Substitutions in a minibinder against a Shewanella DUF4143 protein

The target is a DUF4143 domain-containing protein from Shewanella, or possibly one domain of it.

Target sequence: MDKWSFLATVLEDDGRISEAIATGAAWEIWMQVELMIACRRLGWSVARELPYPAPLERKRLDMMFSDGREKVALELKVESAQTSGDALMAKVEDDRHKLALYPQSPGLSRWLLVLGYSWPVRCAMEDLERQQPERVILRIRGGIAAMLWEI

Starting minibinder sequence: NPDILVIETTTGTLNVDAKGKNEAEVIELIRIIVKILPEDKTPAETEEVLSRMTVSWDGSSYKAWMKDGEPQARRIS

Co-folded model of the target and the binder:
Amino acid sequence: MDKWSFLATVLEDDGRISEAIATGAAWEIWMQVELMIACRRLGWSVARELPYPAPLERKRLDMMFSDGREKVALELKVESAQTSGDALMAKVEDDRHKLALYPQSPGLSRWLLVLGYSWPVRCAMEDLERQQPERVILRIRGGIAAMLWEI
Amino acid sequence: NPDILVIETTTGTLNVDAKGKNEAEVIELIRIIVKILPEDKTPAETEEVLSRMTVSWDGSSYKAWMKDGEPQARRIS
Repeated sequence: MDKWSFLATVLEDDGRISEAIATGAAWEIWMQVELMIACRRLGWSVARELPYPAPLERKRLDMMFSDGREKVALELKVESAQTSGDALMAKVEDDRHKLALYPQSPGLSRWLLVLGYSWPVRCAMEDLERQQPERVILRIRGGIAAMLWEI
Repeated sequence: NPDILVIETTTGTLNVDAKGKNEAEVIELIRIIVKILPEDKTPAETEEVLSRMTVSWDGSSYKAWMKDGEPQARRIS
């Protein structure tokens, strides 16, 4: 579960991500499926839309994946034509608070992955990395910025 | 333990990281959680959930409620 290797996997085909963005469509679900495929190719188990434990059983976790020893609870947010700039970052903050309520346990990491492309979002990600360098890492490739925030 | 905010409900317990936070920051954290917890509930159902909660941090107890759709919290002991 190396965070940098995961970001490299996420951005391996930044060109496909750019093409998805260019459609103007909501592409977050597509990105979840792409990540599931990539994780399965690495031999990891993956599940989508798992319920949070009580008392939050009506909330859903975007993805859970495991290499058999460690698990990652992942929330994904993407910038799109429908949700960009400050609106995206407000939703990221909401997702951060939600993921912080997922129960901690040994061998479980809680990651918030954010994909963006606009200048305001990139600046916000750089600010977060600077403010919390022990928890936030950022990689940019082909105009796609990927921020991973360990909660 | 000042590092953990404990919220007990009728269906389960939330242990929320509060490391490095002062009381004002913890009260704000309680307000945030009060907004998250009653997803898809009516105002009456929300009041019932909140009335049965126990909120504790650093040896103190807290009360949480909704006022005109806005989450509120304060120390009670």

All structures and changes in binding described here come from computational prediction, and none from experiment.

1. Leu37Tyr, in the binder's first helix, is predicted to bind more weakly than the starting design. The leucine lies against Leu56 in a target loop, whereas with tyrosine the model cannot place the binder reliably. A larger, more rigid ring with a hydroxyl may be a poor substitute in this aliphatic contact.

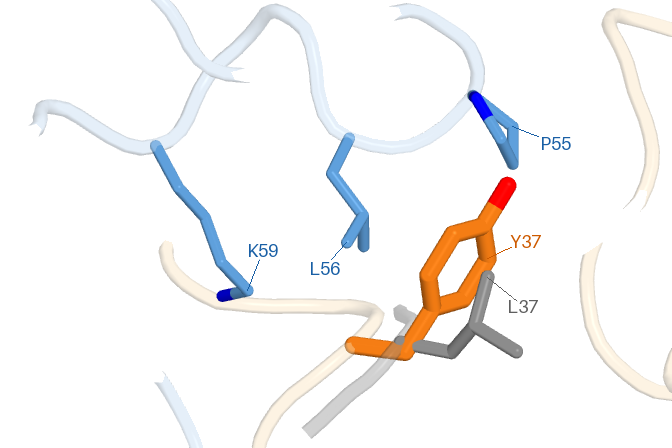
Leu37Tyr beside target Pro55, Leu56 and Lys59, with the old side chain gray, the new one orange and target residues blue. Only one of the repeated predictions is pictured each time, with dashes for its possible hydrogen bonds; the text counts only contacts that most of the models share.

2. Ile33Tyr, a turn earlier in that helix, also gives a poorer predicted binder than the start. Ile33 makes a hydrophobic contact with Leu101 on a target helix, and the variant has no dependable docked position. Perhaps there is too little room between the helices for tyrosine.

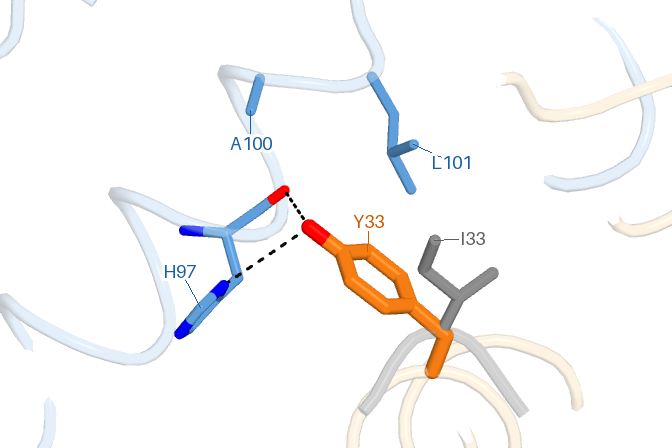
Ile33Tyr with target His97, Ala100 and Leu101.

3. For Val16Leu, in the binder's second strand, the predicted effect is negative. Val16 also touches target Leu101, and with leucine the arrangement of the complex becomes uncertain. Valine's short, β-branched side chain suits a strand and may fit this spot more closely. The starting design remains the best design so far.

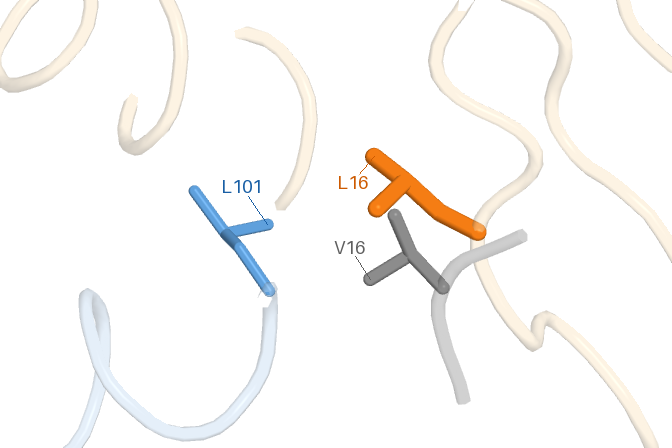
Val16Leu next to target Leu101.

4. Glu39Asp with Lys41Tyr is predicted to bind much more tightly. Near the end of the first helix, Asp39 keeps the glutamate's salt bridge to target Lys59. In the following loop, Lys41 had put a positive charge near target Arg58, and Tyr41 now rests against that arginine. Binder Asp40 and Glu45 gain salt bridges to target Lys59 and Arg58 respectively, and binder Leu37 gains a backbone hydrogen bond to Lys59, though binder Ile36 loses touch with target Leu101. Relief of charge repulsion is a plausible explanation, but neither substitution is tested alone. Both are carried forward.

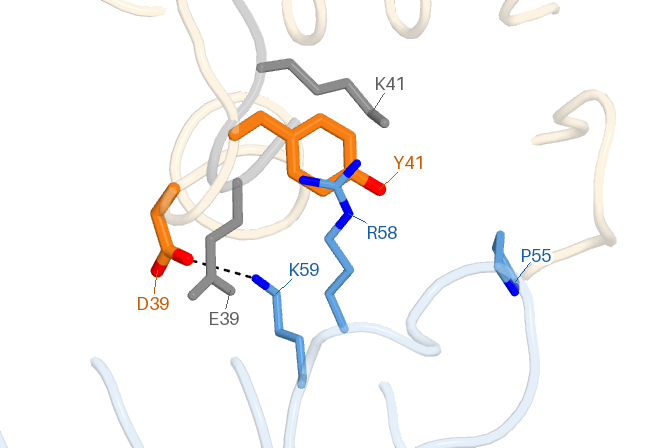
Glu39Asp and Lys41Tyr with target Pro55, Arg58 and Lys59.

5. Ile33Thr with Ile36Phe, both in the first helix, makes a better predicted binder. Thr33 preserves the contact with target Leu101. Phe36 gives up the isoleucine's backbone hydrogen bond to target Lys59, but still touches Lys59 and His97 and also reaches Lys98 and Leu101. On the binder's second strand, Asp17 now meets target Gln104 and Arg110, and Leu14 trades target Pro55 for Pro103. Binder Leu37 loses its contact with target Leu56 and its hydrogen bond to Lys59. The ring may fill the space between the target's loop and helix more fully, although the credit belongs to the pair, which becomes the best design so far.

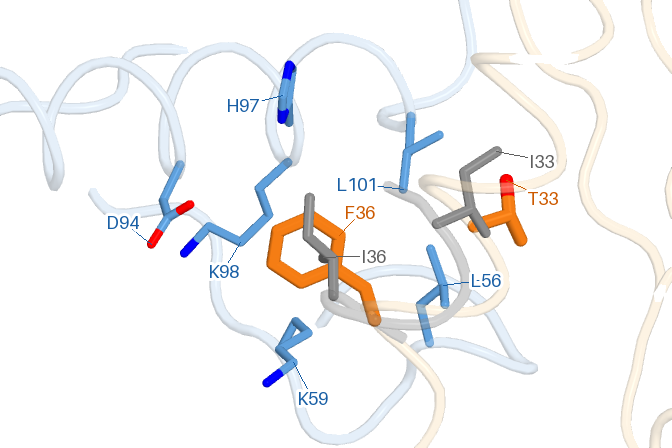
Ile36Phe and Ile33Thr with target Leu56, Lys59, Asp94, His97, Lys98 and Leu101.

6. Asp17Asn with Phe36Ile has a strongly negative predicted effect, and the model loses confidence in how the proteins meet. Asparagine lacks the charge behind Asp17's salt bridge to target Arg110, and isoleucine removes the ring that spans target Lys59, His97, Lys98 and Leu101. Either change could be responsible.

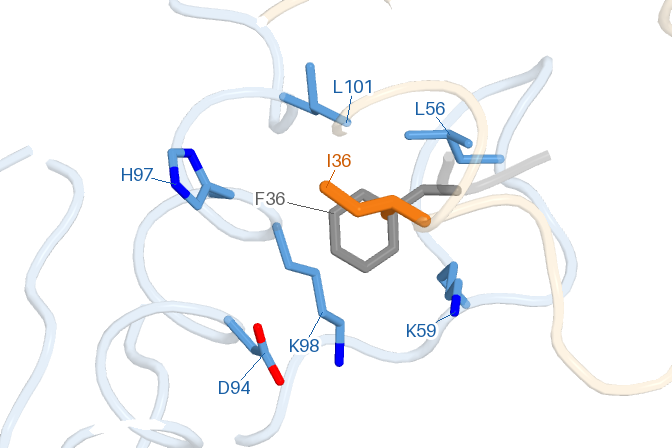
Phe36Ile with target Leu56, Lys59, Asp94, His97, Lys98 and Leu101.

7. Leu29Asp, in the first helix, is predicted to bind far more weakly than the best design so far. Leu29 only grazes target Ala100 and Leu101, so the lost contact hardly explains why the variant cannot be docked with confidence. A carboxylate may be costly beside these nonpolar residues, or aspartate may destabilize the binder's helix.

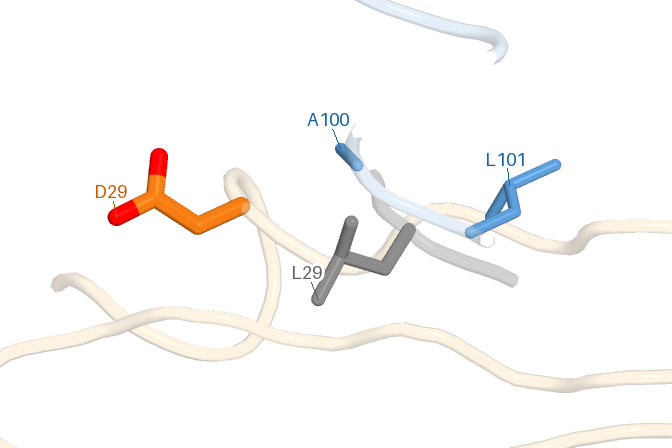
Leu29Asp near target Ala100 and Leu101, with the variant overlaid on the earlier design's pose.

8. Ile32Glu, a turn further along, yields a much poorer predicted binder. The isoleucine sits against target His97 and Leu101, and no reliable complex emerges with glutamate. This patch probably needs a hydrophobic partner, and covering it with a charged group would cost that group its hydration.

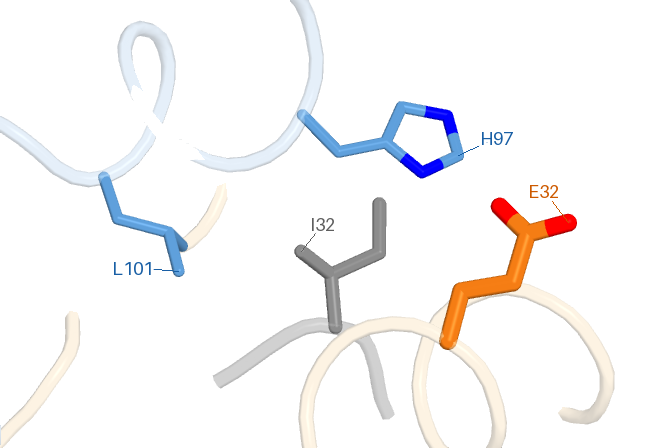
Ile32Glu facing target His97 and Leu101.

9. With Leu37Arg and Asp40Phe, late in the first helix, the predicted effect is sharply negative. In the best design so far, Leu37 touches target Pro55, while Asp40 lies along target Arg58 and forms a salt bridge with it. The variant's placement is uncertain, but adding a positive charge and removing a negative one seems ill suited to this basic target loop.

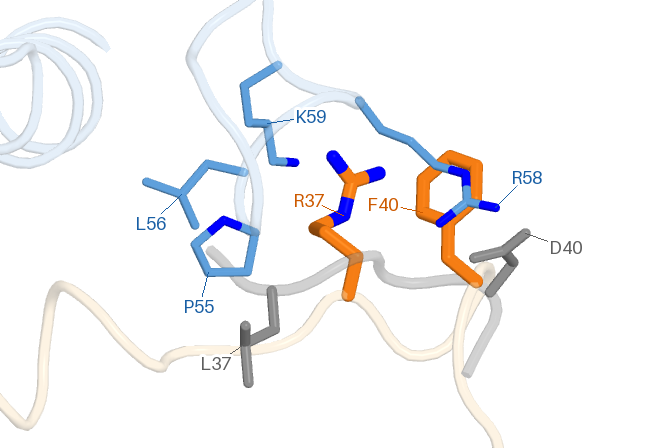
Leu37Arg and Asp40Phe with target Pro55, Leu56, Arg58 and Lys59, the variant superimposed on the earlier design's pose.

10. Ile32Ala with Leu37Gly is predicted to bind much more weakly, and the model settles on no trustworthy orientation. These substitutions cut back the side chain that meets target His97 and Leu101 and remove the one that meets target Pro55. The lost hydrophobic surface is a likely cause, and glycine may also loosen the helix.

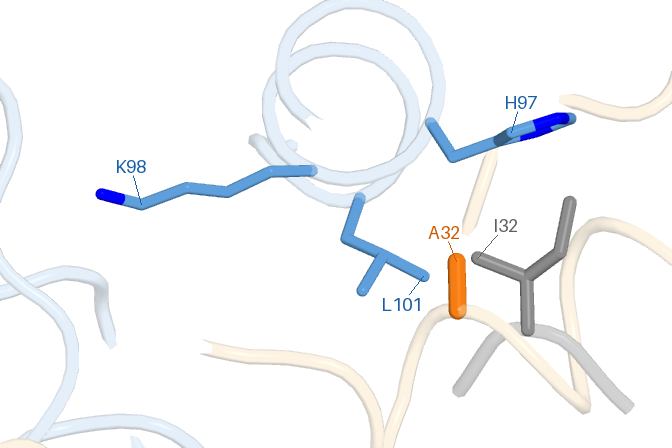
Ile32Ala with target His97, Lys98 and Leu101.

11. Thr9Ile with Asp17Asn is a far poorer predicted binder. Thr9, on the first strand, touches target Pro55, and Asp17 engages target Gln104 and Arg110. Without a credible model of the variant complex, the new contacts are unknown. The missing charge at 17 is again a suspect, but the isoleucine could also contribute.

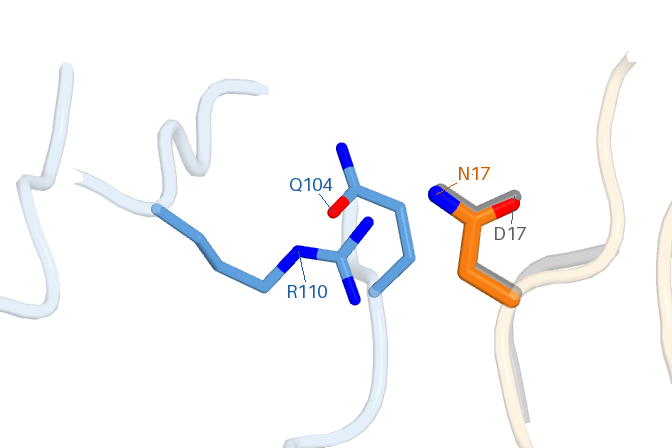
Asp17Asn beside target Gln104 and Arg110, with the variant placed on the earlier design's pose.

12. Leu37Lys with Pro38Ile is predicted to bind more weakly. Where leucine rested against target Pro55, Lys37 hydrogen-bonds to that residue's backbone and lies against Leu56. Ile38 loses the proline's contact with target Arg58 and finds no lasting replacement. Binder Thr33 gains a hydrogen bond to target His97, and binder Phe36 a backbone hydrogen bond to target Lys59. On the second strand, however, Leu14 moves from target Pro103 back to Pro55, and Asp17 no longer lies against target Gln104 and Arg110. These losses, or the added positive charge, may outweigh the new hydrogen bonds.

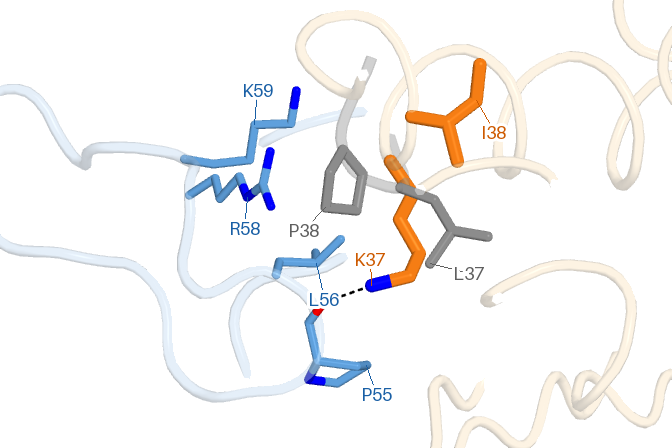
Leu37Lys and Pro38Ile with target Pro55, Leu56, Arg58 and Lys59.

13. The predicted effect of Asp17Gln with Leu29Ala is large and negative, and the binding geometry is left in doubt. Glutamine cannot reproduce the salt bridge to target Arg110, and alanine shortens a side chain at the fringe of target Ala100 and Leu101. Leu29 may help support the binder's fold, which would also fit the aspartate result, but the two effects cannot be separated here.

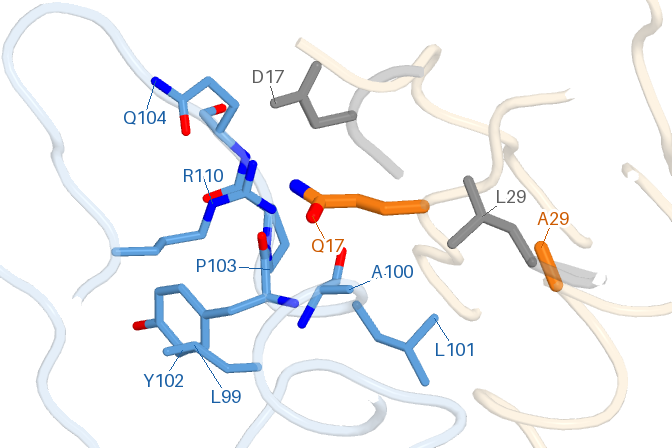
Asp17Gln and Leu29Ala with target Leu99 through Gln104 and Arg110, the variant overlaid on the earlier design's pose.

14. Lys35Ile with Tyr41Arg is predicted to bind far more weakly, with no convincing docked structure. Lys35, on the first helix, forms a salt bridge to target Asp94 that isoleucine cannot make. Tyr41 only brushes target Arg58 at this stage, but arginine returns a positive charge to that neighborhood, possibly reviving the repulsion modelled with Lys41.

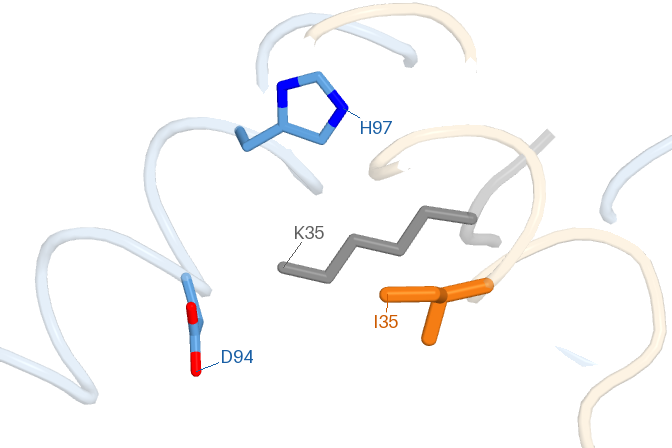
Lys35Ile with target Asp94 and His97.

15. Asp17Asn with Phe36Met gives a much poorer predicted binder. Met36 touches the same target residues as the phenylalanine, and Asn17 stays against target Arg110, but without the salt bridge or the contact with Gln104. Binder Lys35 also loses its salt bridge to target Asp94, and binder Asp40 its packing against target Arg58. The lost charge pairs may account for the result, although flexible methionine could also fill the site less well than a ring.

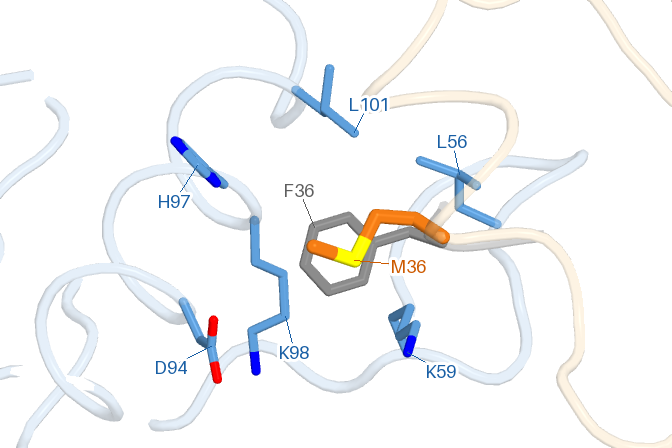
Phe36Met with target Leu56, Lys59, Asp94, His97, Lys98 and Leu101.

16. Asp40Tyr has a strongly negative predicted effect. It removes the carboxylate paired with target Arg58, and the model can no longer position the binder with assurance. Together with the earlier variant carrying Phe40, this suggests that the basic loop prefers a small acidic residue here to an aromatic one.

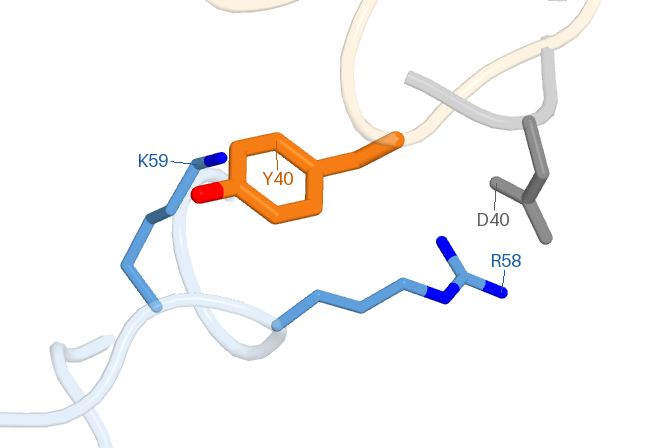
Asp40Tyr near target Arg58 and Lys59, with the variant superimposed on the earlier design's pose.

17. Pro38Ser is predicted to bind more tightly. The proline lay against target Arg58, while serine has no persistent contact with the target, so the benefit appears indirect. Binder Phe36 gains a backbone hydrogen bond to target Lys59, binder Asp39 re-forms a salt bridge to that lysine, and binder Asp40 exchanges its salt bridge to target Arg58 for a backbone hydrogen bond. Binder Lys35 loses its pairing with target Asp94. A small residue free of proline's ring constraint may let the end of the helix settle against the loop. This variant becomes the best design so far.

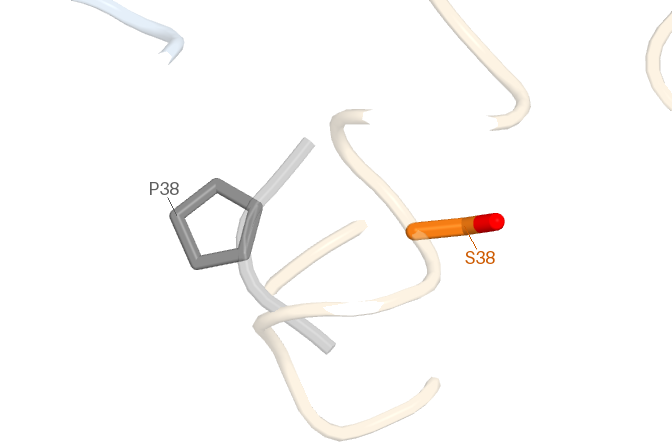
Pro38Ser, with the old binder overlaid on the new pose and no target residue near enough to be drawn.

18. Asp39Glu with Arg52Lys is a better predicted binder. Restoring the original glutamate keeps the salt bridge to target Lys59, though it brings a negative charge close to target Asp94. Binder Lys35 regains its salt bridge to Asp94, and binder Phe36 now touches that residue too. Position 52, on the second helix, makes no sustained target contact as either arginine or lysine. The new contacts around Asp94 may explain the gain, but neither substitution is isolated. Both are kept.

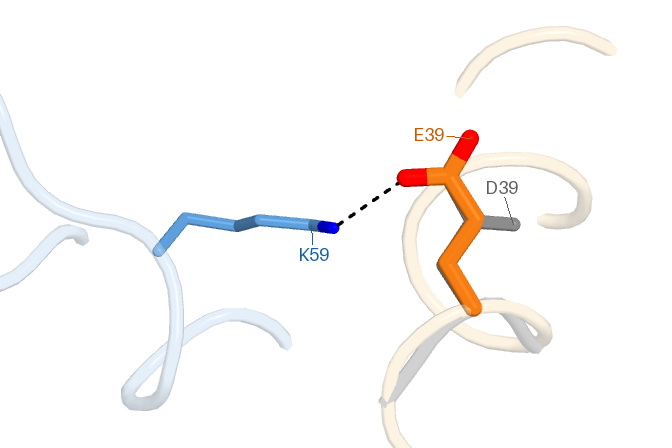
Asp39Glu next to target Lys59.

This last variant is the best overall, with a confidently modelled interface, and is predicted to bind much more tightly than the start. It carries Ile33Thr, Ile36Phe, Pro38Ser, Lys41Tyr and Arg52Lys.

Final sequence: NPDILVIETTTGTLNVDAKGKNEAEVIELIRITVKFLSEDYTPAETEEVLSKMTVSWDGSSYKAWMKDGEPQARRIS

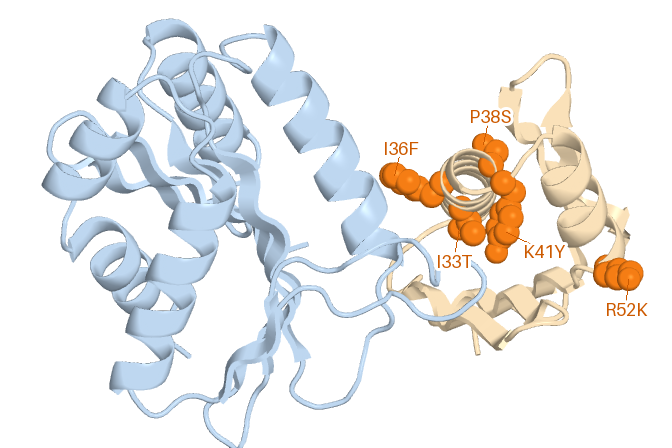
The whole final complex, with the target pale blue, the binder pale orange and side chains that differ from the start shown as orange spheres.

The predictions favor a binder with a largely hydrophobic center and complementary charges around it. Against the target helix bearing His97 and Leu101, they favor binder Phe36 and Ile32, with compact side chains at 16 and 33 and leucine retained at 29. Binder Thr9, Leu14 and Leu37 cover the target loop around Pro55. Toward target Arg58 and Lys59, the preferred pattern is a small serine at 38, acidic residues at 39 and 40, and a neutral tyrosine at 41, which in the final model hydrogen-bonds to target Glu57. Binder Lys35 pairs with target Asp94, and binder Asp17 with target Arg110, though neither is changed on its own.

The predictions disfavor acidic residues at binder positions 29 and 32, tyrosine at 33 or 37, leucine at 16 and an aromatic ring at 40. On the evidence of paired substitutions, they also argue against neutralizing Asp17, trimming the hydrophobic center, or placing positive charge at 37 or 41 beside the target's basic loop.